The target is an ATP cone domain-containing protein from Sarcina, possibly just one domain of it.

Target sequence: MKIKTKSGITEELDFERIVNQLQQMALEKDYYFTELDINYLIKNIKNEIDNFVKDGEILSVYDLQHIIRLVLIKSKFKWICSEFYV

Starting minibinder: MSEEERIRRLMPKYLKELGARGELTALMLAASKVARQNRGVSTDIAMRVSEETEEEIRRRGFNEEEAFEVVHKAVVKAVREHKEELKRKNQ

Co-folded model of the target and the binder:
Amino acid sequence: MKIKTKSGITEELDFERIVNQLQQMALEKDYYFTELDINYLIKNIKNEIDNFVKDGEILSVYDLQHIIRLVLIKSKFKWICSEFYV
Amino acid sequence: MSEEERIRRLMPKYLKELGARGELTALMLAASKVARQNRGVSTDIAMRVSEETEEEIRRRGFNEEEAFEVVHKAVVKAVREHKEELKRKNQ
């Protein structure tokens, strides 16, 4: 799975970076995701990416950020995004 | 069908799941999807739309009609520039 960065470089999508971002968002709200929470969120993020891009399309970093917000808002963790609309 | 109409048709899909606090997120996802559905080179067009609109919408503050106008103009511009690029390559 590929992602296009803000610099225009195409690289392999690194889910460890997504996990780090999720934990950083949670930390800002004095929370820390368990391994089960992360597995659930990553599974849903993968599913939303697959629904968003077709075969051969490359996800942008901007699309990824909005997908992460979408997944959080749909979940029991929507309060992690409660004050964030972008 | 215009890009504006395509974006407006996709908005309900994302708004259903995001609700009122997700209106900007829904708009950005719909706009990116429309850019990707137009004319092939979808990721570069979608990136350009996202880059041109994200900071502008944040600077203006979210107002649905103003944000939609900014995003719509960016989509139209990105599609037009892509068409001009293809035209030059084929000459």

All structures and binding effects here are computed rather than measured, so they may be mistaken.

## Mutant 1: L24->K, E54->L

Applied to the starting binder, L24->K and E54->L are predicted to be detrimental to binding. Binder L24 originally rests against target Y85 and V86, and binder E54 against target Y62. Lysine plausibly suits that greasy patch less well than leucine, but the mutant cannot be placed reliably on the target. The starting design remains the current lead.

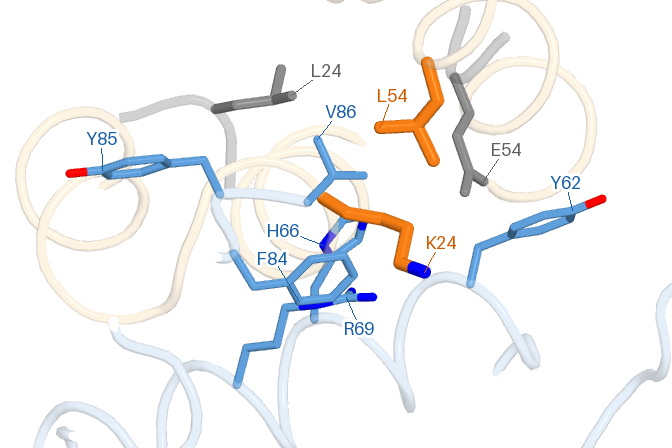
E54->L and L24->K overlaid on the earlier pose, with old side chains gray, new ones orange and target residues, including Y62, Y85 and V86, blue. Each close-up shows one of several predicted models, with close polar atoms joined by dashes; a bond that most other predictions lack is treated as absent in the text.

## Mutant 2: Y14->E, E17->R, M28->L, R36->A

With Y14->E, E17->R, M28->L and R36->A, predicted binding goes down. In the current lead, R36 forms salt bridges with target E57 and D63 and hydrogen-bonds to the backbone of target I58. Alanine's side chain can do none of this, and E17->R also reverses a charge paired with target K74. No dependable complex emerges to show which matters more.

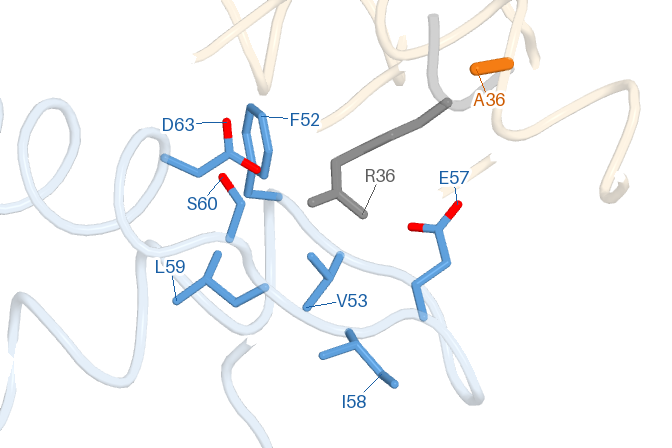
R36->A overlaid on the earlier pose, near target E57, I58 and D63.

## Mutant 3: R21->K, E51->P

Per the model, R21->K with E51->P probably lowers affinity. Lysine preserves the positive charge near target K78, while proline replaces a helix 3 residue touching target Y62. The new binding geometry is uncertain, but proline is the likelier culprit because it interrupts a helix's backbone hydrogen bonds.

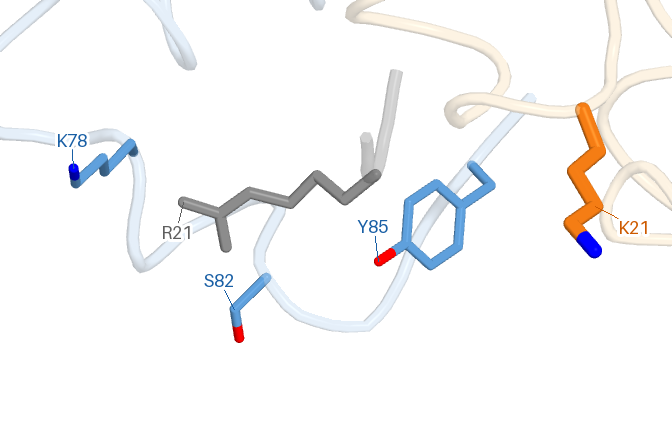
R21->K overlaid on the earlier pose, near target K78, S82 and Y85.

## Mutant 4: R21->K, L24->F, L29->F, E51->P

As for R21->K, L24->F, L29->F and E51->P, the binder ends up with worse predicted binding and no clear placement. The current lead's L24 meets target Y85 and V86, and its L29 meets target F52 and H66. Phenylalanines might crowd these spots, though the proline could explain the decline without them.

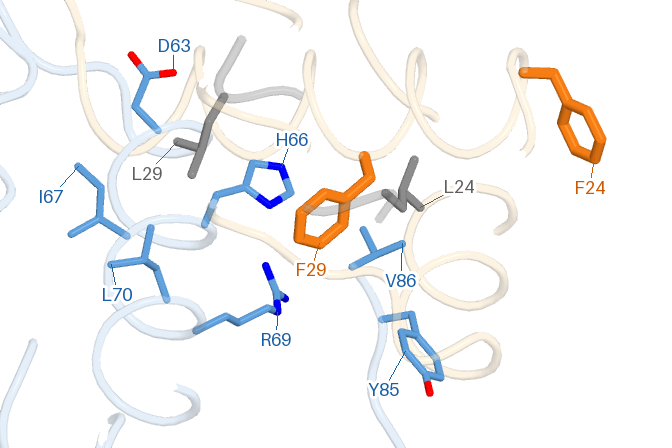
L29->F and L24->F overlaid on the earlier pose, near target H66, Y85 and V86.

## Mutant 5: E17->S, S42->V, E54->Q, R58->V

With E17->S, S42->V, E54->Q and R58->V present, the binder's hold is expected to loosen. Serine gives up the salt bridge to target K74, while binder positions 54 and 58 originally touch target Y62 and V86, respectively. Binder S42 has no consistent partner. Removing a positive charge near target R69 seems not to compensate, and the new contacts are unresolved.

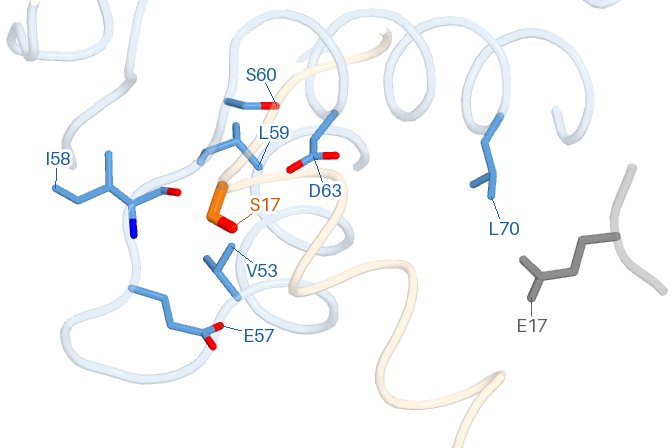
E17->S overlaid on the earlier pose, with target residues including D63 and L70.

## Mutant 6: L18->R, S32->D, E54->Q, R58->N

Together, L18->R, S32->D, E54->Q and R58->N are predicted to harm binding. The current lead's L18 lies against target L70 and I73, and its S32 hydrogen-bonds to target D63. The mutant has no trustworthy pose, but a charge on a hydrophobic patch and an acid beside another acid are both plausible costs.

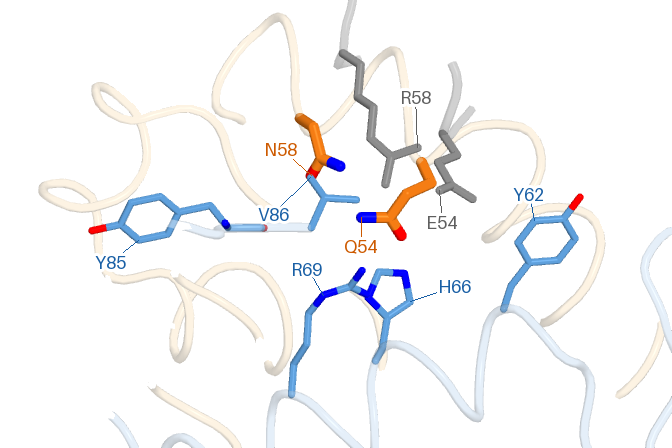
E54->Q and R58->N overlaid on the earlier pose, near target Y62, R69 and V86.

## Mutant 7: S32->D, E51->D

What happens with S32->D and E51->D is that modelled binding drops. Aspartate at binder position 32 would again face target D63, and the shorter acid at 51 may reach target Y62 less easily. Repulsion is a reasonable guess, though there is no reliable structure to support it.

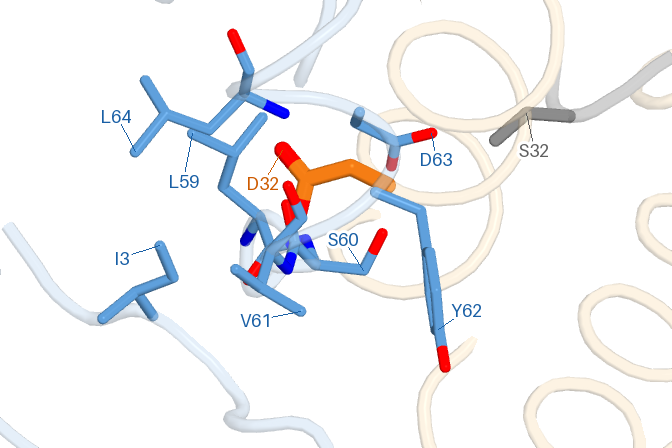
S32->D overlaid on the earlier pose, near target S60, Y62 and D63.

## Mutant 8: E17->D, D44->N, E51->Q, E54->Y

The model suggests that E17->D, D44->N, E51->Q and E54->Y reduce affinity. They shorten the salt-bridge partner of target K74, neutralize that of target K4, and alter the side chains against target Y62. Even conservative swaps can spoil a charge pair, although here the resulting arrangement is unclear.

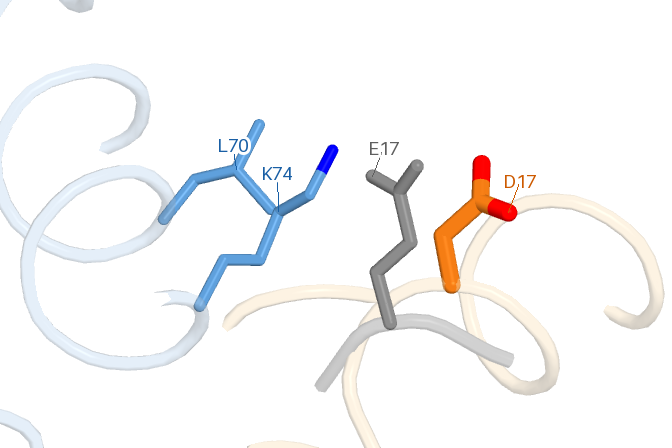
E17->D with target L70 and K74.

## Mutant 9: T25->S, S50->E, E51->M, F62->L

Given T25->S, S50->E, E51->M and F62->L, the binder ends up binding far better in the prediction. Binder S25 keeps threonine's contact with target H66 and adds a hydrogen bond to it. Binder E50 and M51 both lie against target Y62, where methionine may suit the aromatic ring better than the glutamate it replaces. The new E50 also sits near the like charge of target D63, while binder position 62 has no lasting contact before or after.

The whole binder shifts, too. Its L18 backbone now hydrogen-bonds to target K74, its A20 meets target L70, and its E23 meets target I73. Binder E17, L18 and T43 lose their packing against target K74, I73 and I58, respectively. No single substitution can take the credit, and all four carry forward in what is now the current lead.

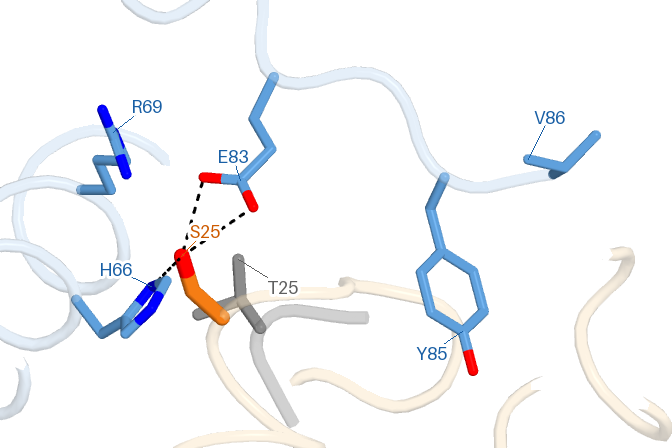
T25->S with target H66, R69 and Y85.

## Mutant 10: G22->K, K33->E, R36->Q, M51->Q

Once G22->K, K33->E, R36->Q and M51->Q are present, the predicted hold loosens sharply, leaving no convincing pose. The current lead's K33 and R36 both lean on target F52, and R36 pairs with target D63. Losing these positive charges near an acidic patch probably hurts. So might a more polar neighbor for target Y62, or the loss of a flexible glycine near target Y85.

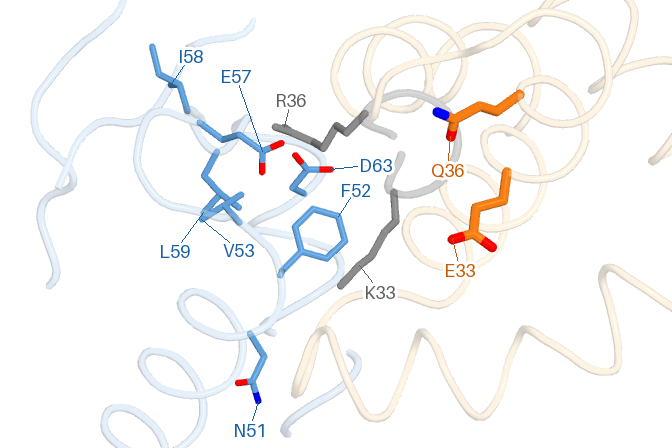
R36->Q and K33->E overlaid on the earlier pose, near target F52, E57 and D63.

## Mutant 11: L24->I, L29->G, R58->N, E64->F

Applied to the current lead, L24->I, L29->G, R58->N and E64->F are predicted to be highly detrimental. Binder L29 nestles among target F52, D63, H66 and I67, whereas glycine only grazes H66. Binder positions 24 and 64 both let go of target Y85, and binder N58 finds no stable partner. The pose shifts, with target H66 trading its hydrogen bond to binder S25 for one to binder E50. Lost hydrophobic packing is the likely main cost.

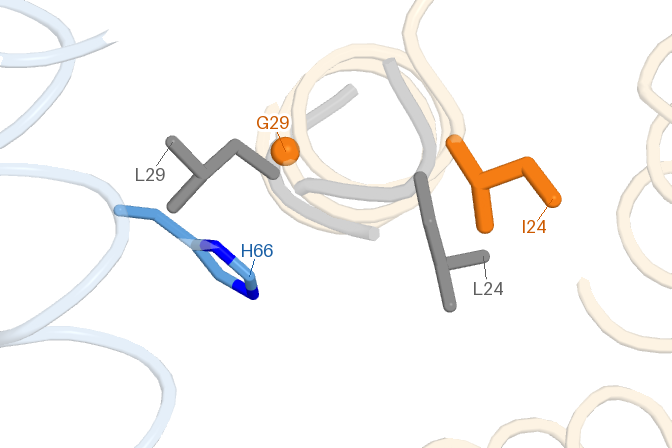
L29->G and L24->I with target H66, the old binder overlaid on the new pose.

## Mutant 12: L18->N, T43->I, D44->A, L62->M

With L18->N, T43->I, D44->A and L62->M, computed binding falls steeply. Alanine removes the salt bridge to target K4, which binder T43 also touches, and asparagine puts a polar group where leucine meets target L70. Either loss could matter, but the mutant's placement is too uncertain to say.

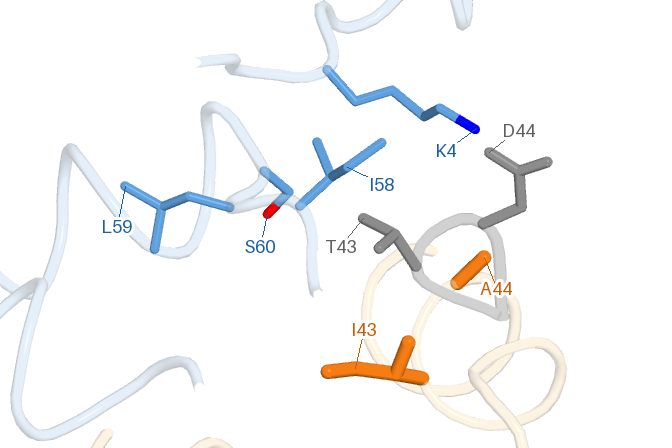
T43->I and D44->A overlaid on the earlier pose, near target K4, I58 and S60.

## Mutant 13: R21->P, A35->M

Per the model, R21->P with A35->M probably boosts affinity. Neither position touches the target consistently before or after, and binder R36 even loses its packing against target F52, so the contacts do not explain the gain. Proline may stiffen the loop leading into helix 2. Both substitutions carry forward, and this mutant becomes the current lead.

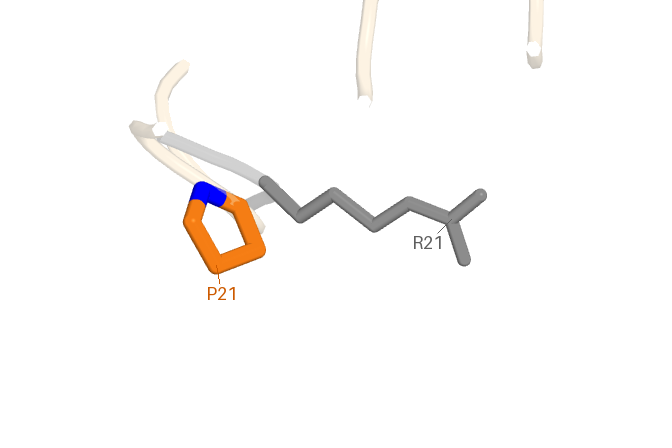
R21->P, with no target residue close enough to draw.

## Mutant 14: R36->I, M51->F

As for R36->I and M51->F, the binder is predicted to end up binding far worse. Isoleucine cannot reproduce arginine's salt bridge to target D63 or its hydrogen bond to the target I58 backbone. Phenylalanine may also fit against target Y62 less readily than flexible methionine, though no credible complex is available to check.

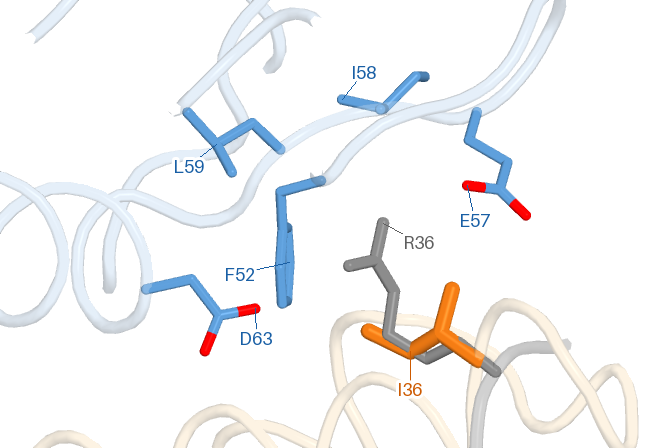
R36->I overlaid on the earlier pose, near target F52, I58 and D63.

## Mutant 15: A20->Y, S32->R, E50->L, I57->P

With A20->Y, S32->R, E50->L and I57->P in place, the hold is expected to weaken greatly. Bulky residues replace small ones near target L70 and D63, and proline enters helix 3. Leucine would relieve the like-charge pairing of binder E50 with target D63, but crowding or a distorted helix may outweigh that. Where this mutant sits remains unclear.

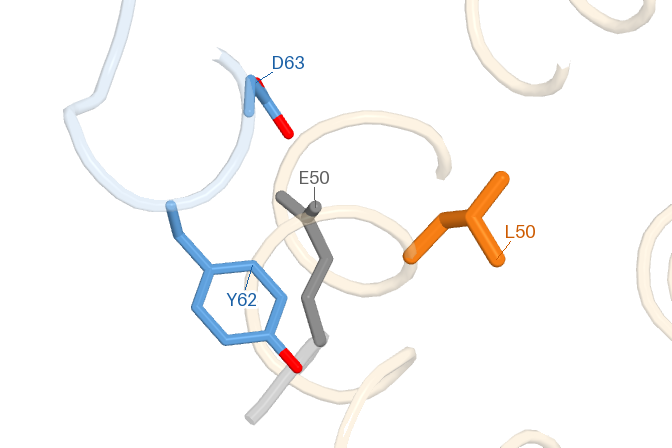
E50->L overlaid on the earlier pose, near target Y62 and D63.

## Mutant 16: A20->I, L29->I, E50->L, E54->Y

As a set, A20->I, L29->I, E50->L and E54->Y are predicted to damage binding badly, with no well-defined complex. Isoleucine branches closer to the backbone than leucine and may fit poorly among target F52, H66 and I67. Tyrosine replaces a glutamate that now hydrogen-bonds to target H66. Extra hydrophobicity alone does not appear to be enough.

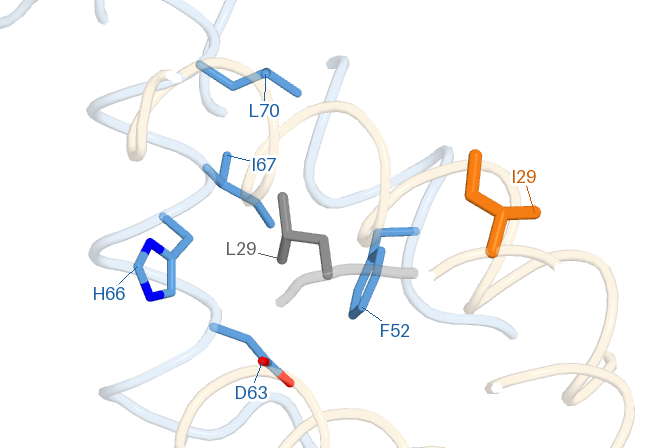
L29->I overlaid on the earlier pose, near target F52, H66 and I67.

## Mutant 17: V34->A, T43->V

What happens with V34->A and T43->V is that predicted binding stays about the same. Binder position 34 has no regular target partner either way. Valine at 43, similar in shape to threonine, still touches target K4 and also meets target S60, suggesting that the hydroxyl is dispensable. Neither substitution is carried forward.

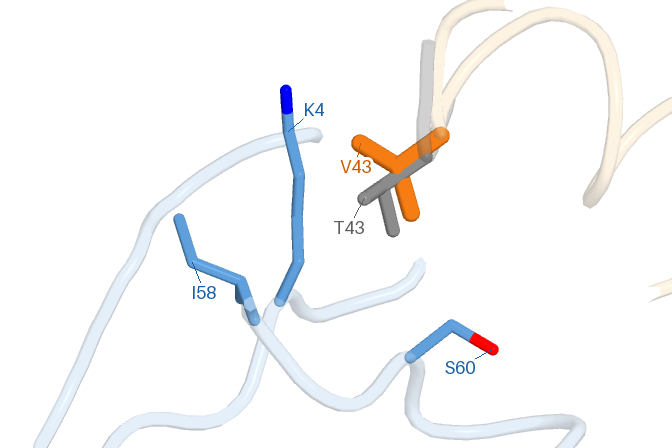
T43->V with target K4, I58 and S60.

## Mutant 18: L27->F, M28->Q, R36->H, D44->S

According to the model, L27->F, M28->Q, R36->H and D44->S probably lower affinity. The binder adopts a different pose: its F27 touches target L36, its Q28 hydrogen-bonds to target D37, and its H36 meets target L27 and Y32. Losing the salt bridges to target D63 and K4, along with methionine's contact with target H66, may be what dislodges it.

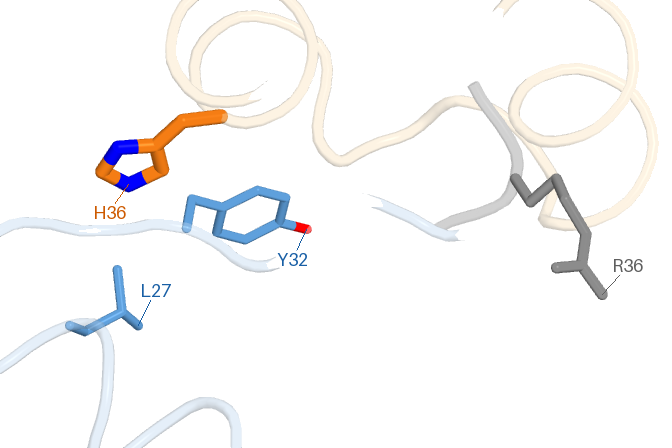
R36->H with target L27 and Y32, the old binder overlaid on the new pose.

## What the target wants

The best design overall is mutant 13, predicted to bind far better than the start, with a confidently modelled interface. It carries R21->P, T25->S, A35->M, S50->E, E51->M and F62->L.

Final sequence: MSEEERIRRLMPKYLKELGAPGELSALMLAASKVMRQNRGVSTDIAMRVEMETEEEIRRRGLNEEEAFEVVHKAVVKAVREHKEELKRKNQ

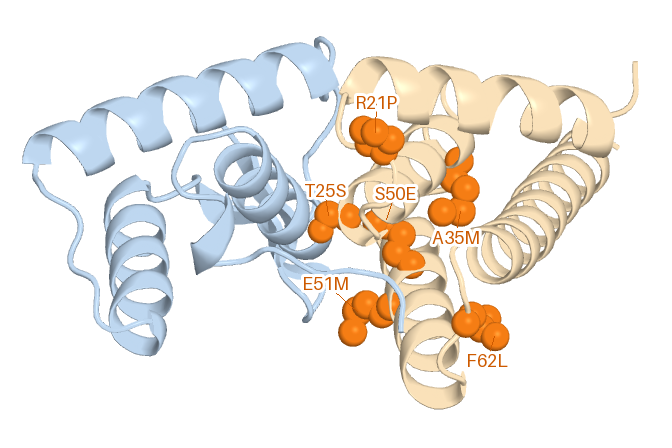
The final complex, with the target pale blue, the binder pale orange and side chains that differ from the start as orange spheres.

Every mutant combines substitutions, so preferences at single positions are inferences. On binder helix 2, the predictions favor leucine at 29 among target F52, H66 and I67, with a small hydrogen-bonding serine at 25 and methionine at 28 against target H66. Target D63 is best served by serine at binder position 32 and arginine at 36, which also reaches the target I58 backbone.

On helix 3, they favor an acid at 44 for target K4, methionines at 47 and 51 alongside glutamate at 50 around target Y62, and glutamate at 54 for target H66. Binder position 43 accepts threonine or valine. Elsewhere on the binder, leucines at 18 and 24 cover target L70 and Y85, and proline in the loop at 21, paired with methionine at 35, appears to help without steady target contact.

The predictions disfavor designs that give up the binder's R36 or D44 salt bridges, put a charge at 32, replace the leucines at 18, 24 or 29, or introduce proline into helix 3.